An arginine on one loop marks this site on a class IV aminotransferase from Haemophilus, beside strands that present aromatic, aliphatic and further basic side chains. The binder is a 119-residue nanobody. Structures and outcomes here are computed, so each verdict reflects a predicted interface and no measured affinity.

Target: MSQFPVFETIAILDGIPQNLAFHQARMDNAIEKLFKQTSVFNLAEIIQVPERYQNGLVRCRIDYNQQDYHIIFSVYQKREIKSYQAVYFDTLDYIFKYSNRENFDLIKIEKDEAIIIQNGKVTDCRVGNLLFLKNNIWYSPKDYLLKGTQLSYLLSQNKIKLVEIKIEDLHQYEKIMMINAMNPFDESRAISTQHITL

Starting nanobody: EVQLLESGGGLVQPGGSLRLSCAASGRTDSIYVSAWFRQAPGKERELVSEIFFEGDTYYADSVKGRFTISRDNSKNTLYLQMNSLKPEDTAVYYCNALALIGRDNEEYWGQGTLVTVSS

Co-folded model of the target and the binder:
Amino acid sequence: MSQFPVFETIAILDGIPQNLAFHQARMDNAIEKLFKQTSVFNLAEIIQVPERYQNGLVRCRIDYNQQDYHIIFSVYQKREIKSYQAVYFDTLDYIFKYSNRENFDLIKIEKDEAIIIQNGKVTDCRVGNLLFLKNNIWYSPKDYLLKGTQLSYLLSQNKIKLVEIKIEDLHQYEKIMMINAMNPFDESRAISTQHITL
Amino acid sequence: EVQLLESGGGLVQPGGSLRLSCAASGRTDSIYVSAWFRQAPGKERELVSEIFFEGDTYYADSVKGRFTISRDNSKNTLYLQMNSLKPEDTAVYYCNALALIGRDNEEYWGQGTLVTVSS
Repeated sequence: MSQFPVFETIAILDGIPQNLAFHQARMDNAIEKLFKQTSVFNLAEIIQVPERYQNGLVRCRIDYNQQDYHIIFSVYQKREIKSYQAVYFDTLDYIFKYSNRENFDLIKIEKDEAIIIQNGKVTDCRVGNLLFLKNNIWYSPKDYLLKGTQLSYLLSQNKIKLVEIKIEDLHQYEKIMMINAMNPFDESRAISTQHITL
Repeated sequence: EVQLLESGGGLVQPGGSLRLSCAASGRTDSIYVSAWFRQAPGKERELVSEIFFEGDTYYADSVKGRFTISRDNSKNTLYLQMNSLKPEDTAVYYCNALALIGRDNEEYWGQGTLVTVSS
């Protein structure tokens, strides 16, 4: 097992960590499931945002195992996604936020981001969860690979609904949006499903 | 321990160019992000540009397209190429680095180099 087999990516906005409780819960679960130990880390105590990053959007990456961690920071520039490409990958396993992402490197696309299809059902993109708009309701695939912290937040607020989404039913949805910790729900980032290549 | 020393500042006319250098010494292998900041008289210090160890770069909107950050790992030197300079670019420019030493993020600053853009 690598020294740090799992990680968290936490948004720091104007010096303040975002959704920290959801990140803490995911870290605790990963430690318990992968290492069979009770988690000993308190993110609120170990994240010390450098003075240089008290303004703007900053990426806080924590690589960890049951005993140790490394935390690094960088300025984050939001990624613009103008197109998606469906990719079939039934055997992709990503139920924890593994630092090893070699399986994602196998996904070769010419569009901006992938929609990963497993057994005919929509799951995730390479970098987060997906939202789909239909009749003024935002839906997310119940067959997600990894339950993102932004997804968990939106569910807790009753802003989205989990449903099975089959690839043949994608035409029923009007818009698509990628979400992750660094790219929270924002309707201005949604694009027409017409930009999905099947 | 890391020490940072800037050079290359000076007086230049609007529209001109300058190249700033920042020589790093000490435990430079611990640095994971390097940056240029600037501080104009009477103003707060602001981030101009940074470069992450994997190569990703950031530029403030006020300098995007005109400034280029780069580094030469063989010389442990950070550069800022400043083109199309404007009077509002006048400031003391500081080199900055974050190093990961054990679990600790340590922040280092240079002494600064003055850039004056004036006709």

Numbering is sequential along each chain and follows no antibody scheme. The arginine is the target's Arg52, which pairs with the binder's Glu50, hydrogen-bonds to Asn96 and rests against Phe37, Leu98 and Glu107. The binder's CDR1 and CDR2 lie along target residues Ile72 to Gln77, while CDR3 reaches toward Asp68 and Tyr69. Every mutation is in the binder and is made on the running best, initially this starting design.

## Mutant 1: positions 58 and 105

Tyr58→Trp + Asn105→His comes out far behind in the prediction. In the starting design, CDR2's Tyr58 lies against the target's Val75 and Gln77, and CDR3's Asn105 touches Phe73 and hydrogen-bonds to the Ile71 backbone. The mutant has no reliable placement on the target, and the old contacts alone do not explain why.

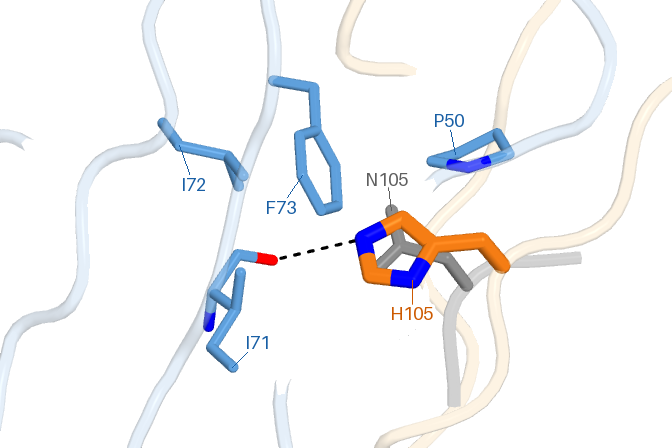
Asn105→His near target Pro50, Ile71, Ile72 and Phe73, with the old side chain gray, the new one orange and target residues blue. Only one of the repeated predictions is pictured each time, with dashes for its possible hydrogen bonds; some don't hold up in repeat predictions, and the text doesn't count them.

## Mutant 2: positions 52, 53 and 58

With Phe52→Asn + Phe53→Trp + Tyr58→Trp, predicted affinity rises, and this becomes the running best. Asn52 gives up the phenylalanine's contact with target Ile72 but hydrogen-bonds to Ser74. Where Phe53 had no stable contact, Trp53 spreads across the target's Arg59, Arg61, Ile72, Phe73 and Ser74. Trp58 keeps the tyrosine's partners.

Nearby, the binder's Glu54 and Asp56 gain salt bridges to target Arg59, although its Tyr32 and Arg103 lose hydrogen bonds to the target backbone. Broader aromatic coverage and better charge pairing plausibly outweigh those losses, but no single mutation can take the credit.

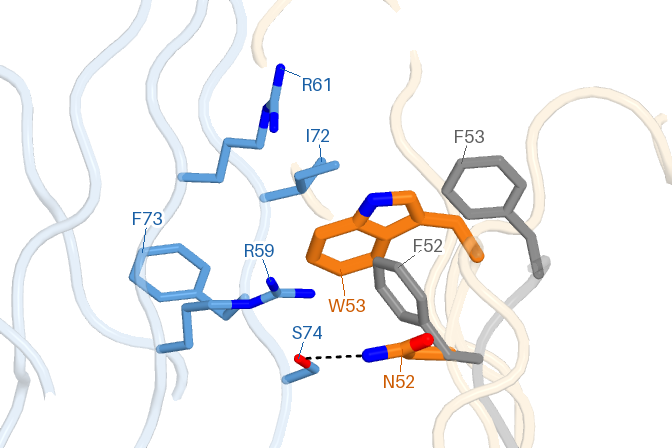
Phe53→Trp and Phe52→Asn beside target Arg59, Arg61, Ile72, Phe73 and Ser74.

## Mutant 3: positions 54, 100 and 103

Glu54→Leu + Leu100→Pro + Arg103→Thr is far inferior by the score. The neutral replacements cannot keep Glu54's salt bridge to target Arg59 or Arg103's to Asp68. Proline also constrains CDR3 where Leu100 lay against the target's His70 and Ile72. Any of these could explain why no convincing complex forms.

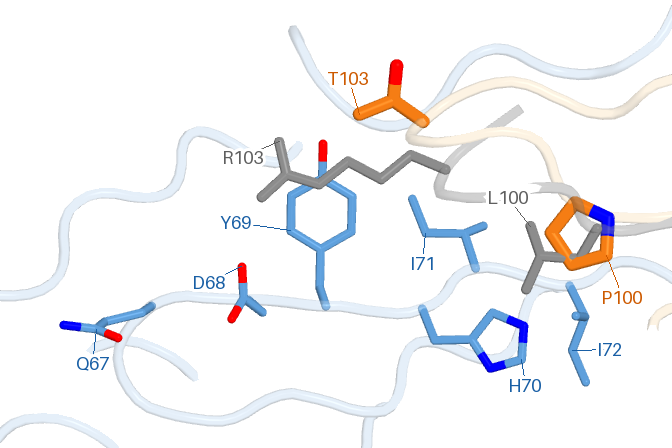
Arg103→Thr and Leu100→Pro along target residues Gln67 to Ile72.

## Mutant 4: positions 33, 50 and 98

Predicted affinity falls sharply for Val33→Ile + Glu50→Gln + Leu98→Phe. Glu50 pairs with target Arg52 and hydrogen-bonds to Tyr53 and the Val75 backbone; glutamine has its shape but lacks its charge. The other mutations add bulk where Val33 meets target Ser74 and Leu98 meets Arg52 and Tyr53. The pose becomes uncertain, perhaps through both crowding and lost charge.

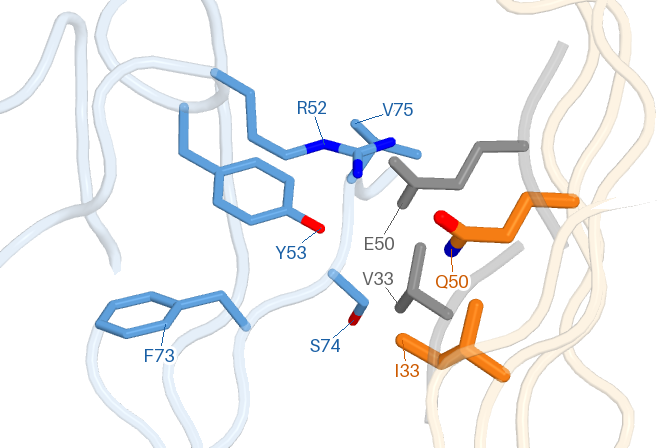
Glu50→Gln and Val33→Ile with target Arg52, Tyr53, Phe73, Ser74 and Val75.

## Mutant 5: positions 33 and 56

Val33→Thr + Asp56→Ser lands well behind the running best in the prediction. Threonine puts a hydroxyl into Val33's contact with target Ser74, and serine removes the charge that paired Asp56 with target Arg59. Modest as both changes look, the nanobody no longer has a dependable pose.

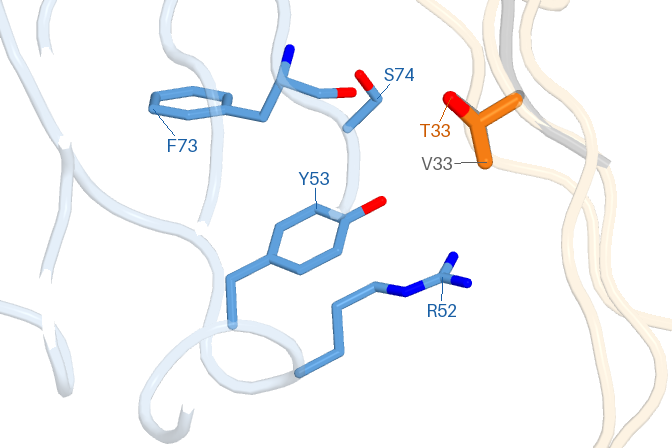
Val33→Thr laid onto the earlier design's pose, near target Arg52, Tyr53, Phe73 and Ser74.

## Mutant 6: positions 32, 33 and 107

By the score, Tyr32→Ile + Val33→Gln + Glu107→Asp is markedly inferior. It removes the ring that covered target Ile72 and Phe73, puts a longer polar side chain by Ser74, and shortens an acid that now pairs with Arg52. Aspartate may lack the reach, but without a trustworthy pose the causes cannot be separated.

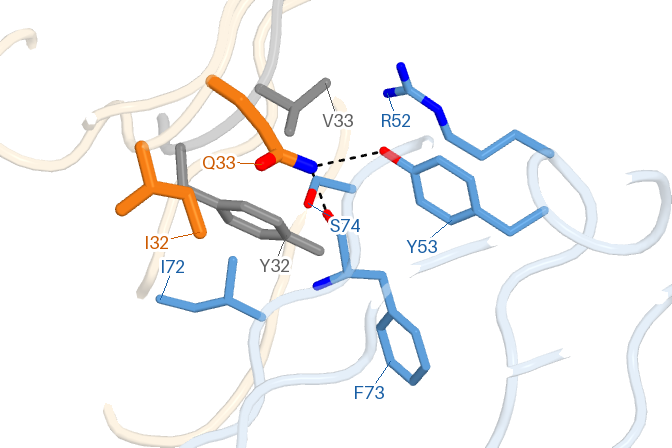
Val33→Gln and Tyr32→Ile facing target Arg52, Tyr53, Ile72, Phe73 and Ser74.

## Mutant 7: positions 34 and 105

Ser34→Met + Asn105→His comes out ahead in the prediction and is carried forward. His105 trades the asparagine's hydrogen bond to the target's Ile71 backbone for contact with Pro50 and Phe73, ring surfaces that should suit an imidazole. Position 34 has no lasting target contact before or after, so any effect there is presumably indirect. The binder's Tyr59 backbone gains a hydrogen bond to target Gln77, and its Arg103 gains one to Tyr69.

Both substitutions from mutant 1 are now in the running best, so their effect apparently depends on the surrounding sequence.

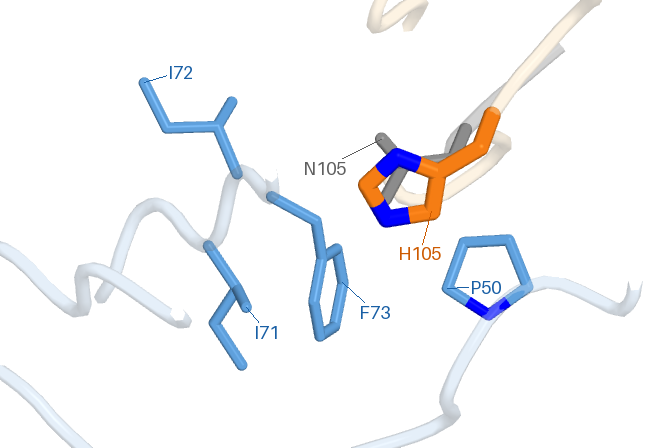
Asn105→His beside target Pro50, Ile71, Ile72 and Phe73.

## Mutant 8: positions 50, 59 and 107

Glu50→Gln + Tyr59→Asn + Glu107→Gln brings a large fall in predicted affinity. Both glutamates formed salt bridges with target Arg52, which amides cannot replace. Tyr59 bonded to target Gln77 through its backbone, which asparagine could in principle still do. Lost charge is therefore the likelier reason that the complex is poorly defined.

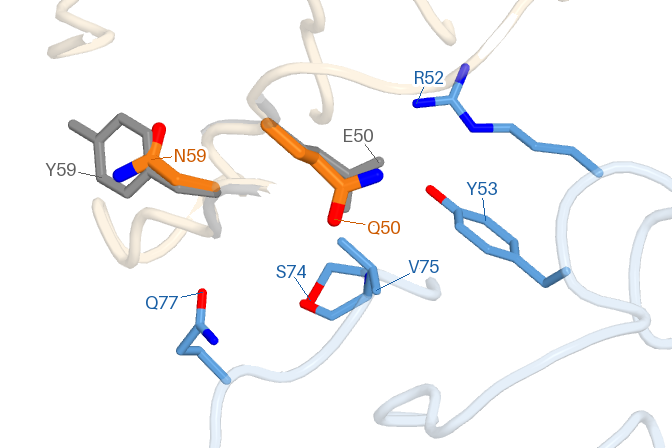
Glu50→Gln and Tyr59→Asn laid onto the earlier design's pose, with target Arg52, Tyr53, Val75 and Gln77.

## Mutant 9: positions 54, 98 and 103

The prediction puts Glu54→Trp + Leu98→Gly + Arg103→Ser far behind. Glu54 had been bridging the target's Arg59 and Arg61, Leu98 covering Arg52 and Tyr53, and Arg103 holding Asp68 and Tyr69. With both charges and the leucine side chain gone, separate parts of the interface probably weaken together, and no clear pose emerges.

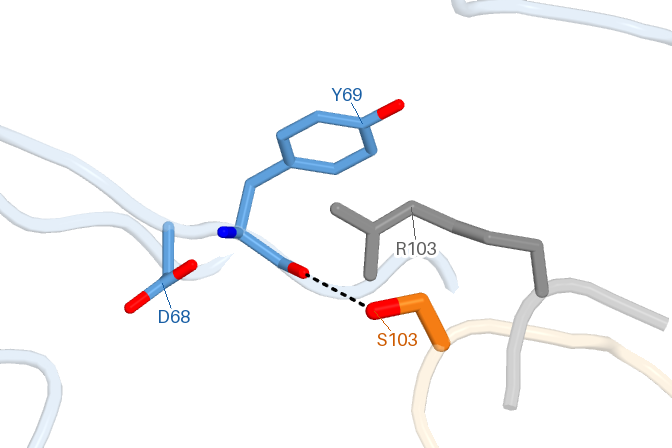
Arg103→Ser near target Asp68 and Tyr69.

## Mutant 10: positions 52, 100 and 103

For Asn52→Tyr + Leu100→Ile + Arg103→His, predicted affinity drops steeply. Tyr52 hydrogen-bonds to the target's Val75 backbone in place of Ser74. Ile100 keeps target His70 but loses Ile72, and His103 retains Tyr69 while reducing the Asp68 salt bridge to a hydrogen bond.

Despite some new backbone hydrogen bonds elsewhere, the binder's Tyr32, Val33 and Trp53 lose their packing against target Phe73, Ser74 and Arg61, respectively. This suggests a less snug fit along the strands.

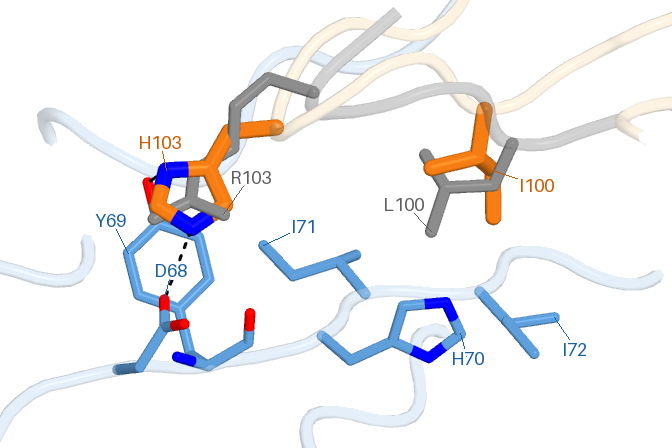
Arg103→His and Leu100→Ile along target residues Asp68 to Ile72.

## Mutant 11: positions 96, 98 and 104

Asn96→Asp + Leu98→Ile + Asp104→Ile is superior by the score and takes over as the running best. Asp96 turns a hydrogen bond with target Arg52 into a salt bridge, joining the binder's Glu50 and Glu107 around the guanidinium. Ile98 touches target Arg52 and Tyr53 as leucine did, and position 104 stays without a regular partner. The added charge pair is the most evident explanation, though it is not tested alone.

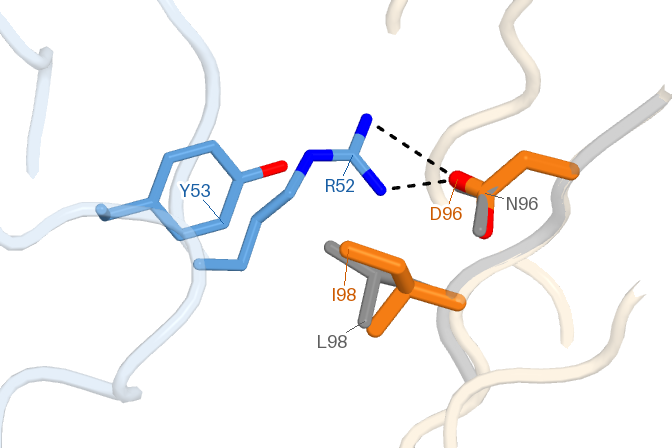
Leu98→Ile and Asn96→Asp next to target Arg52 and Tyr53.

## Mutant 12: positions 32, 50 and 96

Tyr32→Trp + Glu50→Asp + Asp96→Gly trails by a wide margin in the prediction. Glycine removes Asp96's salt bridge to target Arg52, and the shorter Asp50 may struggle to span Arg52, Tyr53 and Val75 as glutamate did. Tryptophan also enlarges the ring over target Ile72 and Phe73. The resulting placement is too uncertain to distinguish these effects.

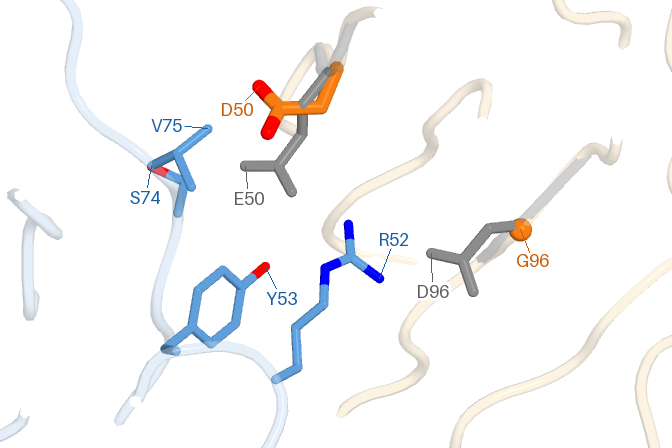
Glu50→Asp and Asp96→Gly laid onto the earlier design's pose, with target Arg52, Tyr53, Ser74 and Val75.

## Mutant 13: positions 57 and 103

Predicted affinity falls with Thr57→Asn + Arg103→Glu. Position 57 only grazes target Gln77 with either side chain. Arg103, however, paired with target Asp68 and leaned on Tyr69, whereas Glu103 holds on to neither. Placing an acid near another acid probably accounts for the decline.

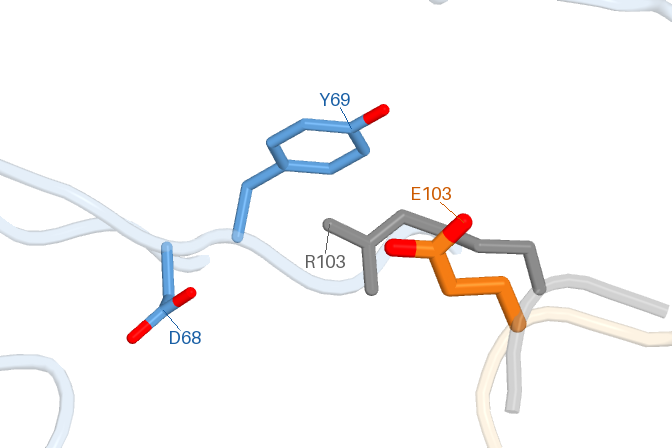
Arg103→Glu near target Asp68 and Tyr69.

## Mutant 14: positions 52 and 98

Asn52→Tyr + Ile98→Leu proves much inferior by the score. Leu98 keeps target Arg52 and exchanges Tyr53 for Pro50. As in mutant 10, Tyr52 swaps the hydrogen bond to target Ser74 for one to the Val75 backbone, and the binder's Tyr32, Val33 and Trp53 lose the same contacts. Since leucine served at 98 in earlier running bests, the repeated pattern suggests that the bulky tyrosine displaces its neighbours.

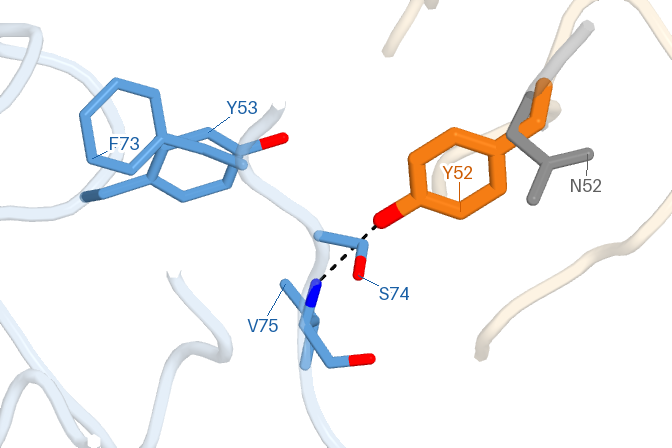
Asn52→Tyr with the old binder laid onto the new pose, near target Tyr53, Phe73, Ser74 and Val75.

## Mutant 15: positions 53, 58 and 98

Trp53→Pro + Trp58→Tyr + Ile98→Arg comes out a long way behind in the prediction, with no settled pose. Proline cannot match Trp53's coverage of target Arg61 and Ile72 to Ser74, and Arg98 brings positive charge toward target Arg52. Both seem likelier causes than Tyr58, which contacted target Val75 and Gln77 in the starting design.

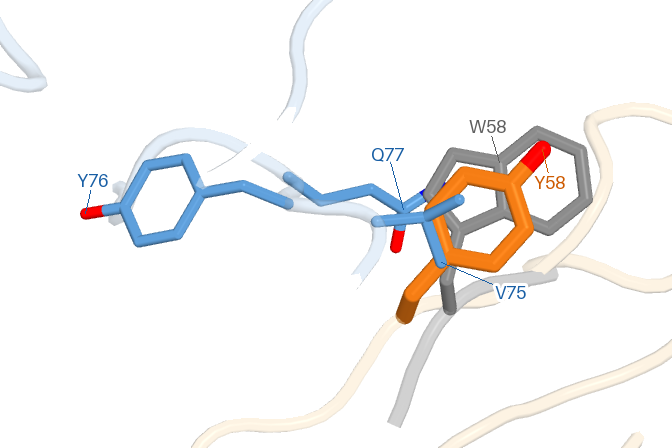
Trp58→Tyr beside target Val75, Tyr76 and Gln77.

## Mutant 16: positions 33, 59 and 103

A large loss of predicted affinity follows Val33→Leu + Tyr59→Phe + Arg103→Trp. Leucine may crowd target Ser74, where valine fitted, and tryptophan cannot replace Arg103's salt bridge to Asp68. Phe59 keeps the backbone atoms that bonded to target Gln77, making it a weaker suspect, though the unresolved pose leaves that open.

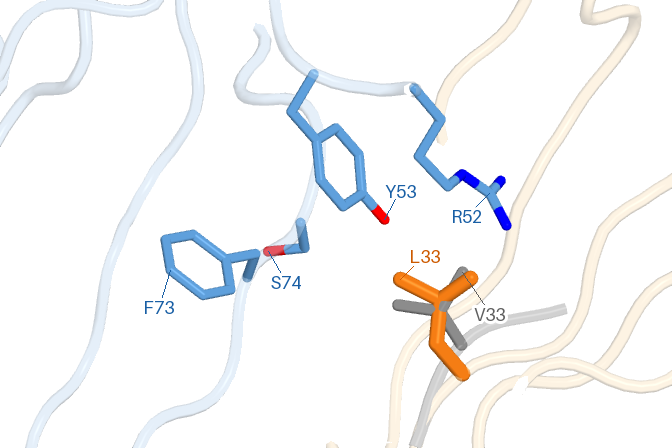
Val33→Leu facing target Arg52, Tyr53, Phe73 and Ser74.

## Mutant 17: positions 59, 98 and 107

Tyr59→Pro + Ile98→Arg + Glu107→Lys is greatly inferior by the score and yields no credible complex. Positive charges replace both a hydrophobic contact and a salt bridge at target Arg52, where repulsion is likely. Proline also removes the amide hydrogen at position 59, whose backbone bonded to target Gln77.

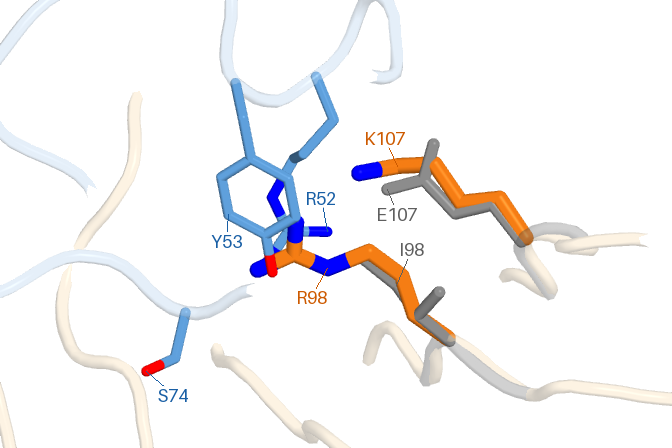
Ile98→Arg and Glu107→Lys laid onto the earlier design's pose, with target Arg52, Tyr53 and Ser74.

## The overall best

Mutant 11 is the overall best, far ahead of the starting design in the prediction and with a confidently modelled interface. It carries Ser34→Met + Phe52→Asn + Phe53→Trp + Tyr58→Trp + Asn96→Asp + Leu98→Ile + Asp104→Ile + Asn105→His.

Final nanobody: EVQLLESGGGLVQPGGSLRLSCAASGRTDSIYVMAWFRQAPGKERELVSEINWEGDTWYADSVKGRFTISRDNSKNTLYLQMNSLKPEDTAVYYCDAIALIGRIHEEYWGQGTLVTVSS

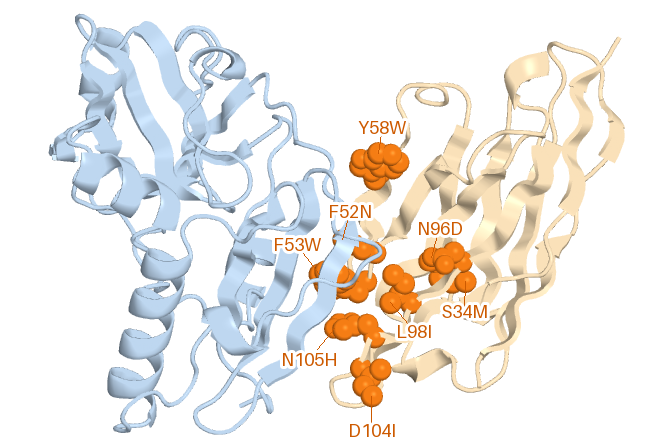
The whole final complex, with the target pale blue, the binder pale orange and side chains that differ from the start as orange spheres.

## What this target wants

The predictions favor complementary charge: the binder's Glu50, Asp96 and Glu107 around target Arg52, Glu54 and Asp56 toward target Arg59 and Arg61, and Arg103 opposite target Asp68.

They also favor rings along the target's strands, with the binder's Tyr32 and Trp53 over Ile72 and Phe73, Trp58 against Val75 and Gln77, and His105 by Pro50 and Phe73. Compact Val33 and hydrogen-bonding Asn52 suit target Ser74, while aliphatic Ile98 and Leu100 cover the target's Arg52–Tyr53 loop and its His70 and Ile72, respectively.

They disfavor neutralizing or shortening the paired acids, adding positive charge near target Arg52, putting tyrosine at binder position 52, and replacing Val33 or Arg103. Because every mutant combines changes, these remain inferences about individual positions.